Minibinder changes against an Anaerolineaceae acetyltransferase

Target, an acetyltransferase (or one domain of it) from unclassified Anaerolineaceae: MVHIEKISKIDKKEVLAILQSFWGDSKIVIHNEIFDVMSLDGIKAVDNNQLSGICHYRISDKECEILTLASLNPGQGIGSALLKEVEWFALNAGCHLICLTTTNDNLNALGFYQKHGYQLTALYPKQVYISRQLKPEIPEIGYHGIPIRDELRLEKKLK

Starting binder, 64 residues: MSLAEQVLKNLKDQGETELYEEVLEKRKELGEEKDVETVKFWNREARKRGVDAFAIVAYQQGSN

Modelled complex:
């Protein structure tokens, strides 16, 4: 059974390893802004005492923005559990909207979020070229061999 | 279980034998203290081959 907890000080080494492995370091670039993920609020998924997923977010102006969401064990509902929990935190904090940004190559993210009721609300062609000015190590080729070029914004209204 | 061990387990479960062996050999070469580099190796090799052998689902791409 997957259990969701807040990321705490004891988790920092393991969370940093995940961030370094998939994002290159603890800093990510989304739409002209650099985030230090280790300074953000986060939750983790634990399965049989094993860290199995993470999600970092930011709440501002009654909107919640998901900045990271990763599952370490596909097909076990871990991403869904993390998403539902962050939506719950956002709702309880008074947010009316939860949103995220992904890239054009990340087809799994597009399917995952839309299946969970998120809608595409913006496309920013070539935004990643600007992102590489801030983080030059962003690779040219992404998932499925697709060139990483664009940002896509997805949103879900909270009641 | 470490992140590299999780990647290896997932590759084996998915039947990605060639990539599994390469990651295993990379891990032996680098040692467990450098498992982050082993997972980066896997990430690069999966992309180059167009293999969607997801050990980890990353929703916001910003690195190699």
């Amino acid at each position: 059974m997957v259990h969701i907890e807040k990321i705490s000080k004891i988790d920092k080494k393991e969370v940093l390893a995940i961030l370094q492995s998939f994002w290159g370091d603890s800093k990510i670039v989304i739409h002209n802004e650099i985030f230090d993920v280790m300074s953000l609020d986060g939750i983790k998924a634990v399965d049989n005492n094993q860290l199995s997923g993470i999600c970092h977010y930011r709440i501002s102006d009654k909107e919640c923005e998901i900045l990271t969401l990763a599952s370490l064990n596909p097909g076990q509902g871990i991403g869904s559990a993390l998403l539902k929990e962050v939506e719950w935190f956002a709702l309880n904090a008074g947010c009316h909207l939860i949103c995220l940004t992904t890239t054009n190559d990340n087809l799994n993210a597009l399917g995952f979020y839309q299946k969970h009721g998120y809608q595409l609300t913006a496309l920013y062609p070539k935004q990643v070229y600007i992102s590489r000015q801030l983080k030059p190590e962003i690779p040219e080729i992404g998932y499925h061999g697709i060139p990483i070029r664009d940002e896509l914004r997805l949103e879900k209204k909270l009641k | 279980m470490s992140l590299a061990e999780q990647v290896l387990k997932n590759l084996k479960d998915q039947g990605e034998t060639e990539l599994y062996e390469e990651v295993l050999e990379k891990r032996k070469e680098l040692g467990e203290e450098k498992d982050v580099e082993t997972v980066k190796f896997w990430n690069r090799e999966a992309r180059k081959r167009g293999v969607d052998a997801f050990a980890i689902v990353a929703y916001q791409q910003g690195s190699n």

At the start, the binder's first helix lay against target Ile18 and Leu72, its third helix against Ala17, Gln20, Ser21 and Phe22, and its C-terminal loop near Trp23 and Asn106. All structures and binding outcomes here were computed, not measured. Each mutant was made from the template, the best design up to that point, and compared with it. Changed residues always belong to the binder.

1. With histidine in place of Met1 and methionine in place of Gly62, predicted affinity went down. Met1 had made a backbone hydrogen bond to target Gln50, and Gly62 had only grazed target Trp23 and Pro139. The mutant could not be placed reliably, so the cause was unclear. The template stayed.

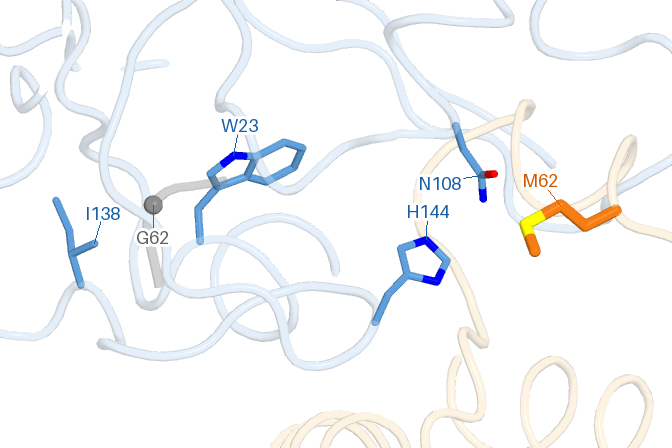
Methionine in place of Gly62, overlaid on the template's pose near target Trp23 and Ile138, with the old side chain gray, the new one orange and target residues blue. Only one of the repeated predictions is pictured each time, with dashes for its possible hydrogen bonds; the description keeps to bonds found in a majority of the models.

2. Given asparagine in place of Asp52 and isoleucine in place of Gln61, the binder was predicted to hold the target more loosely. Asp52 had sat at the edge of target Asn108, and Gln61 at the edge of Phe22 and Trp23. No trustworthy pose emerged to explain the loss, and both changes were dropped.

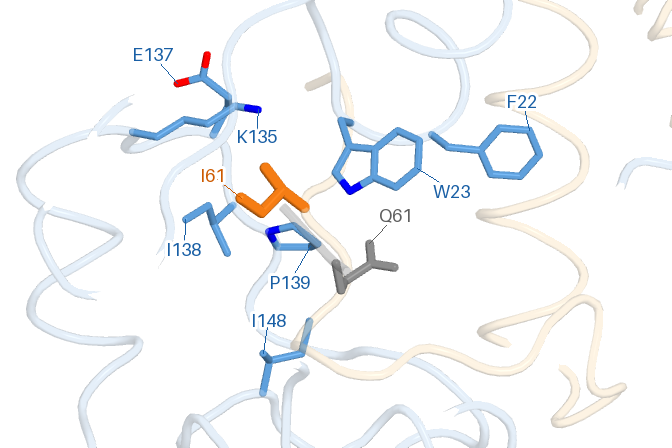
Isoleucine in place of Gln61, overlaid on the template's pose near target Phe22, Trp23 and Ile138.

3. Methionine in place of Phe54 seemed to leave modelled affinity intact. The ring had only brushed target Pro74 and Asn108, whereas the flexible methionine rested on the hydrophobic Phe22 and Leu72. That packing brought no clear benefit, and Phe54 stayed.

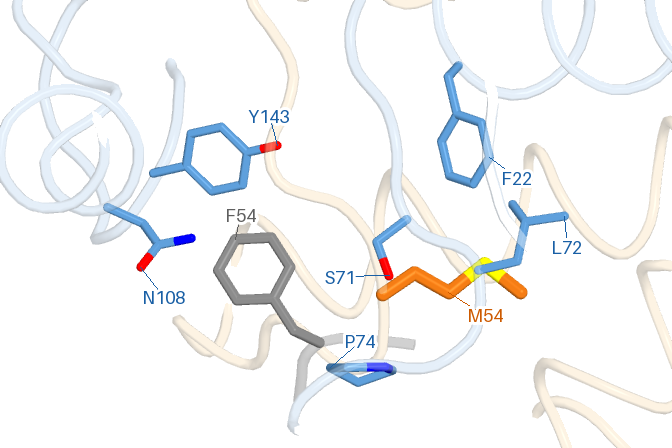
Methionine in place of Phe54, with target Phe22, Leu72 and Pro74.

4. For tyrosine in place of Val57 and phenylalanine in place of Tyr59, predicted binding stayed put. Both positions had been loosely engaged. Tyr57 now paired its backbone with target Leu69 and packed against Leu69, Phe112 and Tyr113, while Phe59 lay against target Ile30, Thr103, Val128 and Ile138. The contacts did not explain the tie, and neither change was adopted.

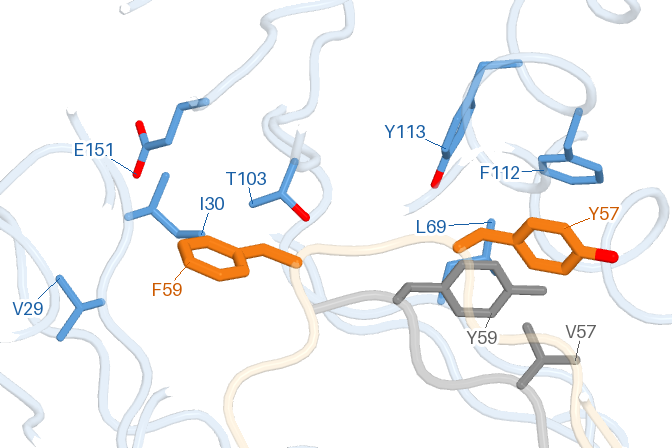
Tyrosine in place of Val57 and phenylalanine in place of Tyr59, with the old binder overlaid on the new pose near target Ile30, Leu69, Phe112 and Tyr113.

5. With arginine in place of Tyr59 and glycine in place of Gln61, expected affinity fell. Both original residues had lightly touched target Trp23, and the mutant's position was uncertain. Trading a ring for a charge, or making the loop more flexible, may have been responsible. The template stayed.

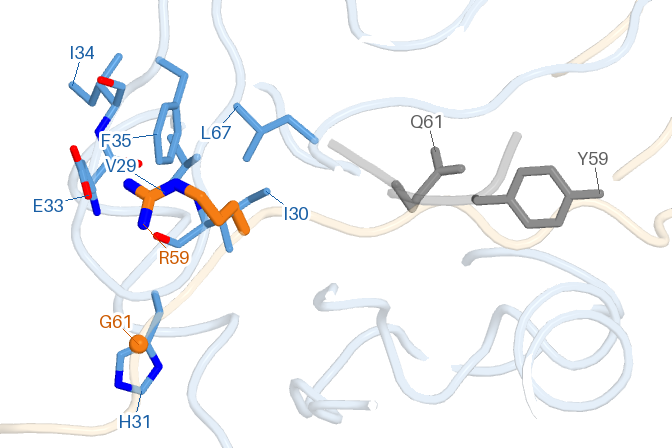
Arginine in place of Tyr59 and glycine in place of Gln61, overlaid on the template's pose near target Val29, Ile30 and Leu67.

6. Carrying valine in place of Phe54 and histidine in place of Ile56, the binder was predicted to bind less tightly. Phe54 had made little contact, but Ile56 had leaned on target Phe22, which a more polar histidine might suit less well. No dependable pose was available to check this, and both changes were dropped.

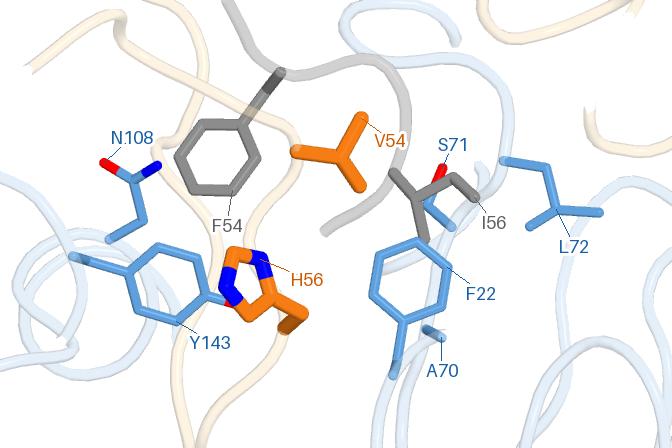
Valine in place of Phe54 and histidine in place of Ile56, overlaid on the template's pose near target Phe22 and Leu72.

7. Lysine in place of Gln6, tyrosine in place of Val57 and serine in place of Ala58 seemed to enhance predicted affinity. Gln6 had rested on target Leu72; the positive lysine formed a salt bridge with target Glu14 and a hydrogen bond to the Leu51 backbone. Tyr57 again settled against target Leu69, Phe112 and Tyr113. Position 58 left target Trp23 and Asn106 to pack on Thr68 and hydrogen-bond to the Leu69 backbone. No change could be credited alone, and Tyr57 had already appeared in a tie. This mutant became the template.

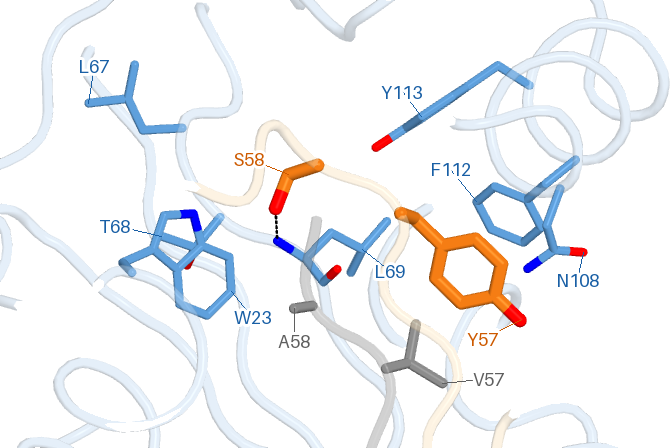
Tyrosine in place of Val57 and serine in place of Ala58, with the old binder overlaid on the new pose near target Thr68, Leu69, Phe112 and Tyr113.

8. For glutamine in place of Lys40 and phenylalanine in place of Trp42, both in the third helix, computed binding went up. Gln40 kept the lysine's contact with target Ser21 and added a hydrogen bond from its amide to the Gln20 backbone. The smaller Phe42 did not hold the tryptophan's contact with target Phe22 in this model. The new bond may have helped, though the changes were not separated. Both were carried forward.

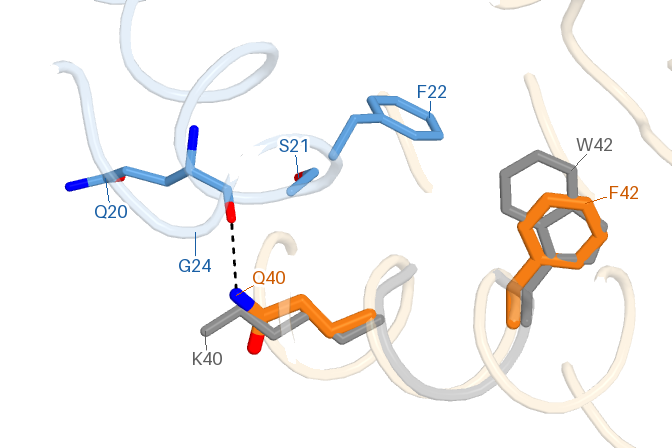
Glutamine in place of Lys40 and phenylalanine in place of Trp42, with target Gln20, Ser21 and Phe22.

9. With tyrosine in place of Asn43, lysine in place of Ala55 and glutamine in place of Tyr59, predicted affinity dropped sharply. Asn43 had hydrogen-bonded to the target Ser21 backbone, and Ala55 had paired with Ser71. Tyr59 had packed against target Ile30, Thr101 and Thr103 while bonding to Ser131 and Glu151. With so much disturbed and no reliable pose, blame could not be assigned. The template stayed.

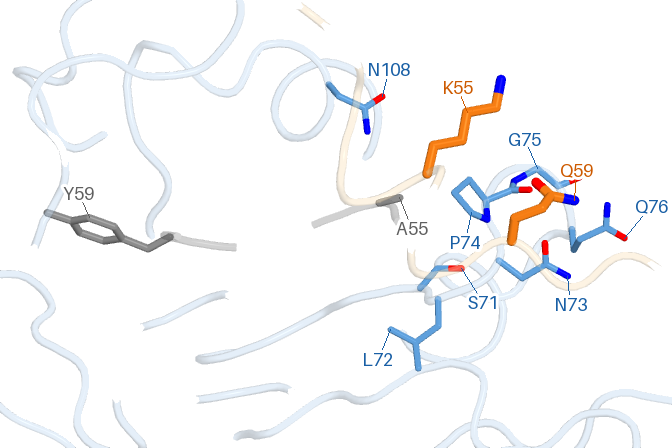
Lysine in place of Ala55 and glutamine in place of Tyr59, overlaid on the template's pose near target Ser71, Pro74 and Asn108.

10. Given glutamate in place of Ala53 and lysine in place of Tyr59, the binder was expected to bind more loosely. Position 53 remained peripheral, near target Pro74. Lys59 formed a salt bridge with target Glu151 and still bonded to Ser131, but lost the packing on Ile30 and Thr101. Charge pairing may have been a poor substitute for the ring. Neither change was kept.

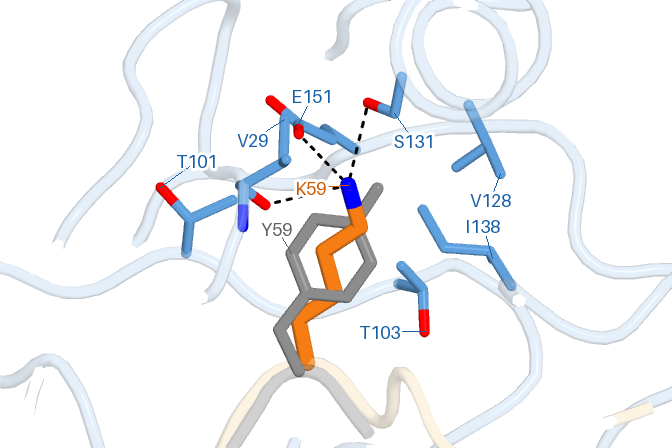
Lysine in place of Tyr59, with target Thr103, Ser131 and Glu151.

11. Lysine in place of Arg47, histidine in place of Tyr59 and aspartate in place of Asn64 seemed to diminish modelled affinity. Arg47 had lain along target Pro139, Gly142 and Tyr143 and paired backbones with His144; lysine only skimmed that stretch. The shorter His59 still bonded to target Glu151 but missed Ser131 and Thr101. Asp64 lost an already faint contact. Any of these could have contributed, and the template stayed.

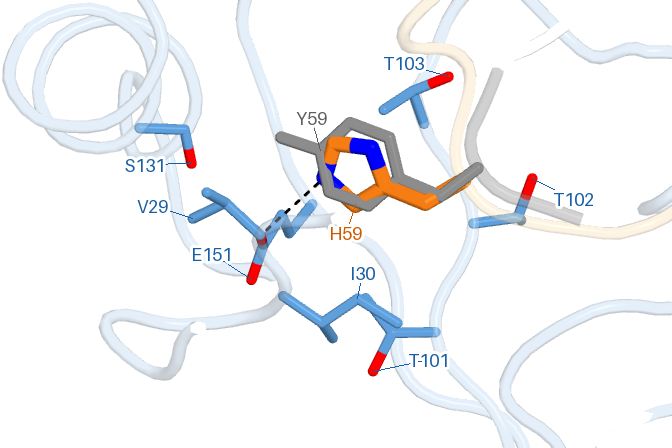
Histidine in place of Tyr59, with target Ile30, Thr103, Ser131 and Glu151.

12. For phenylalanine in place of Arg47 and lysine in place of Gln60, predicted binding went down. Phe47 covered target Gly142 and Tyr143 but lost Pro139 and the backbone pairing with His144. Lys60 packed on target Phe22 and Tyr143 without the glutamine's hydrogen bond to Tyr143. Packing apparently did not repay the lost bonds, and both changes were dropped.

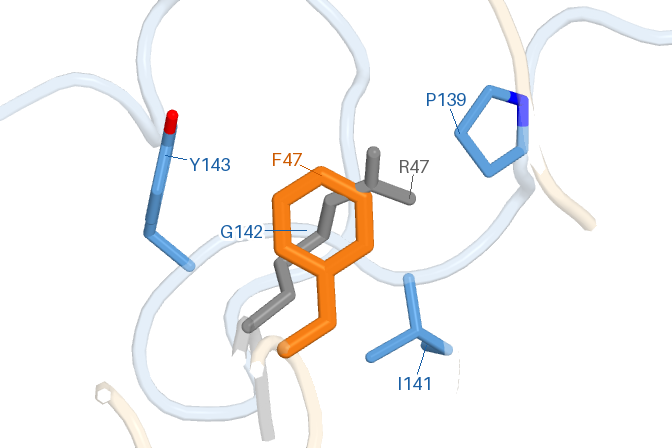
Phenylalanine in place of Arg47, with target Pro139, Gly142 and Tyr143.

13. With tyrosine in place of Ala55 and tryptophan in place of Tyr59, computed affinity held steady. Tyr55 kept the backbone pairing with target Ser71 and the contact with Pro74. Trp59 gave up the hydrogen bonds to target Ser131 and Glu151 but spread onto Val29, Val128 and Ile138, so added hydrophobic contact may have compensated. The template stayed.

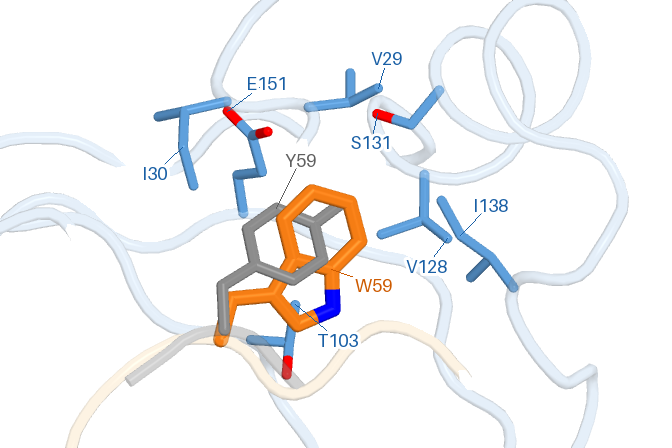
Tryptophan in place of Tyr59, with target Val29, Ile30, Val128 and Ile138.

14. Carrying histidine in place of Lys48 and isoleucine in place of Ala55, the binder was predicted to bind more tightly. Lys48 had hardly reached the target, whereas the histidine ring rested on target Ile141. Ile55 kept the alanine's contacts with target Ser71 and Pro74, and its branched side chain may have favored an extended backbone. Nearby, binder Asp52 gained a hydrogen bond to target Asn108. The pair entered the template with the credit undivided.

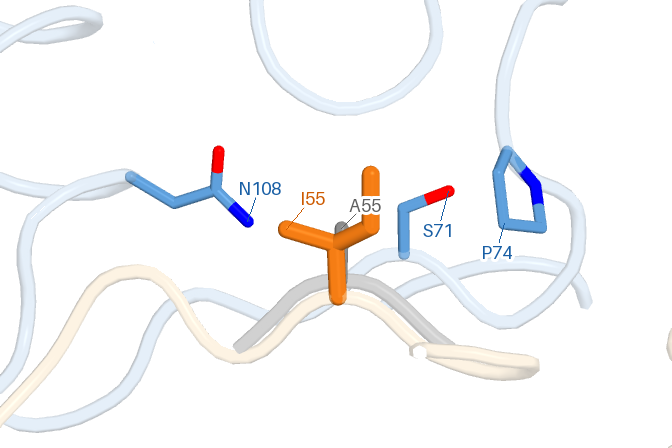
Isoleucine in place of Ala55, with target Ser71, Pro74 and Asn108.

15. Methionine in place of Phe54, now on the updated template, seemed to enhance predicted affinity. Both residues packed on target Phe22 and Leu72, while binder Leu3 regained Leu72 and left Ala17. Methionine may have fitted better once the loop was seated differently, though the contacts said little about why this result differed from the tie in mutant 3. The change was kept.

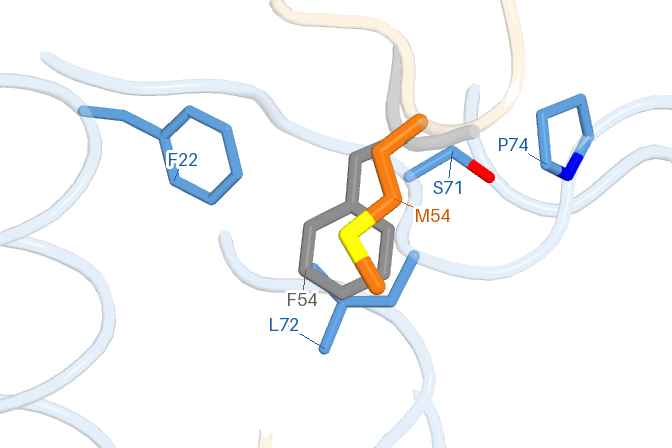
Methionine in place of Phe54, with target Phe22, Ser71, Leu72 and Pro74.

16. For phenylalanine in place of Gly62, modelled binding went down. The glycine had paired its backbone with target Phe22. The ring lay on target Trp23 and Gly24, but that bond was gone, as was binder His48's contact with target Ile141. The close backbone approach probably left little room for bulk, and Gly62 stayed.

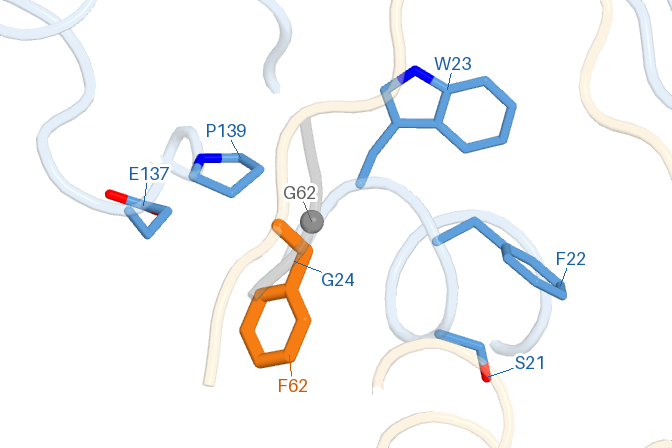
Phenylalanine in place of Gly62, with target Phe22, Trp23 and Gly24.

17. With lysine in place of Gln40, histidine 48 returned to lysine and valine in place of Tyr57, predicted affinity fell steeply. These reversions removed the hydrogen bond to target Gln20 and the packing on Ile141. Val57 touched only target Phe112, losing Leu69 and Tyr113. The three template residues mattered as a group, in unknown proportions, and were retained.

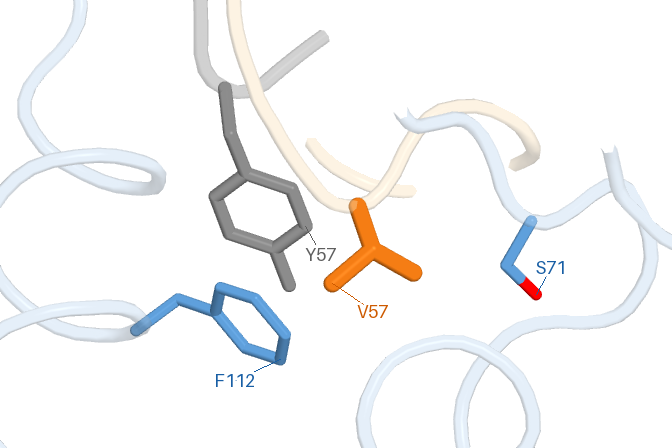
Valine in place of Tyr57, with the old binder overlaid on the new pose near target Ser71 and Phe112.

18. Given isoleucine in place of Tyr57, tryptophan in place of Gln61 and alanine in place of Asn64, the binder was predicted to bind far more loosely. Ile57 preserved most of the tyrosine's contacts, except its bond to target Tyr113. Trp61 packed on target Ile138, Pro139 and Ile148 but lost the glutamine's hydrogen bonds to Phe22, Val29 and Lys135. Ala64 lost target Pro139 and the bond to Glu140. The missing hydrogen bonds were a plausible cause, and the template stayed.

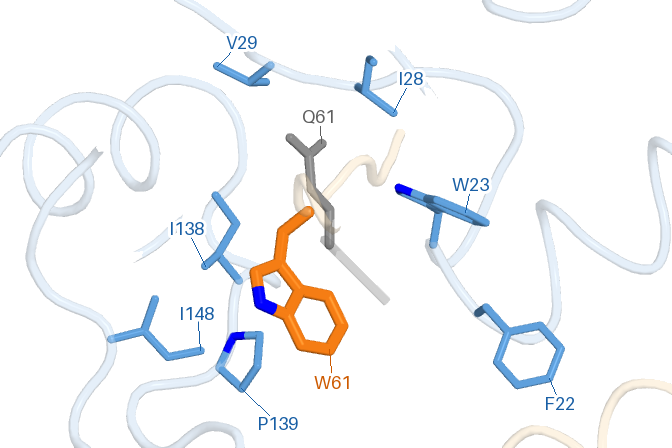
Tryptophan in place of Gln61, with target Phe22, Val29, Ile138 and Pro139.

Mutant 15 was the best design overall, with a confidently modelled interface and predicted binding far above the start. It had gained Lys6, Gln40, Phe42, His48, Met54, Ile55, Tyr57 and Ser58.

Final sequence: MSLAEKVLKNLKDQGETELYEEVLEKRKELGEEKDVETVQFFNREARHRGVDAMIIYSYQQGSN

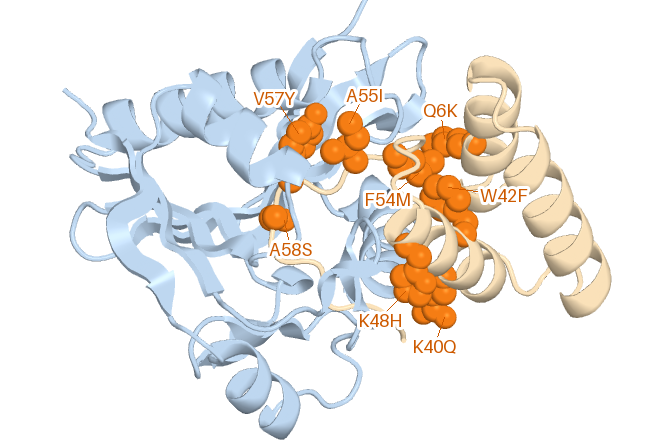
The final complex, with the target pale blue, the binder pale orange and side chains that differ from the start as orange spheres.

The predictions favored a binder whose C-terminal loop paired backbones with target Ser71, Leu69 and Phe22, through positions 55, 57, 61 and 62. Along that loop, they favored methionine at 54 against target Phe22 and Leu72, isoleucine at 55 and 56, tyrosine at 57 against Phe112 and Tyr113, and serine at 58. Position 59 did best with a large aromatic ring beside target Ile30 and Thr103, positions 60 and 61 with hydrogen-bonding glutamines, and 62 with glycine. In the helices, the favored residues were Lys6 facing target Glu14, Gln40 at the Gln20 backbone, Arg47 along Pro139 to His144, and His48 on Ile141.

The predictions disfavored bulk at 62, charged or smaller polar residues at 59, replacing Arg47 or Gln61, and generally trading hydrogen bonds for packing, with the tie for Trp59 an exception. Only positions 54 and 62 were changed alone, so the other preferences were inferred from combined changes and contacts.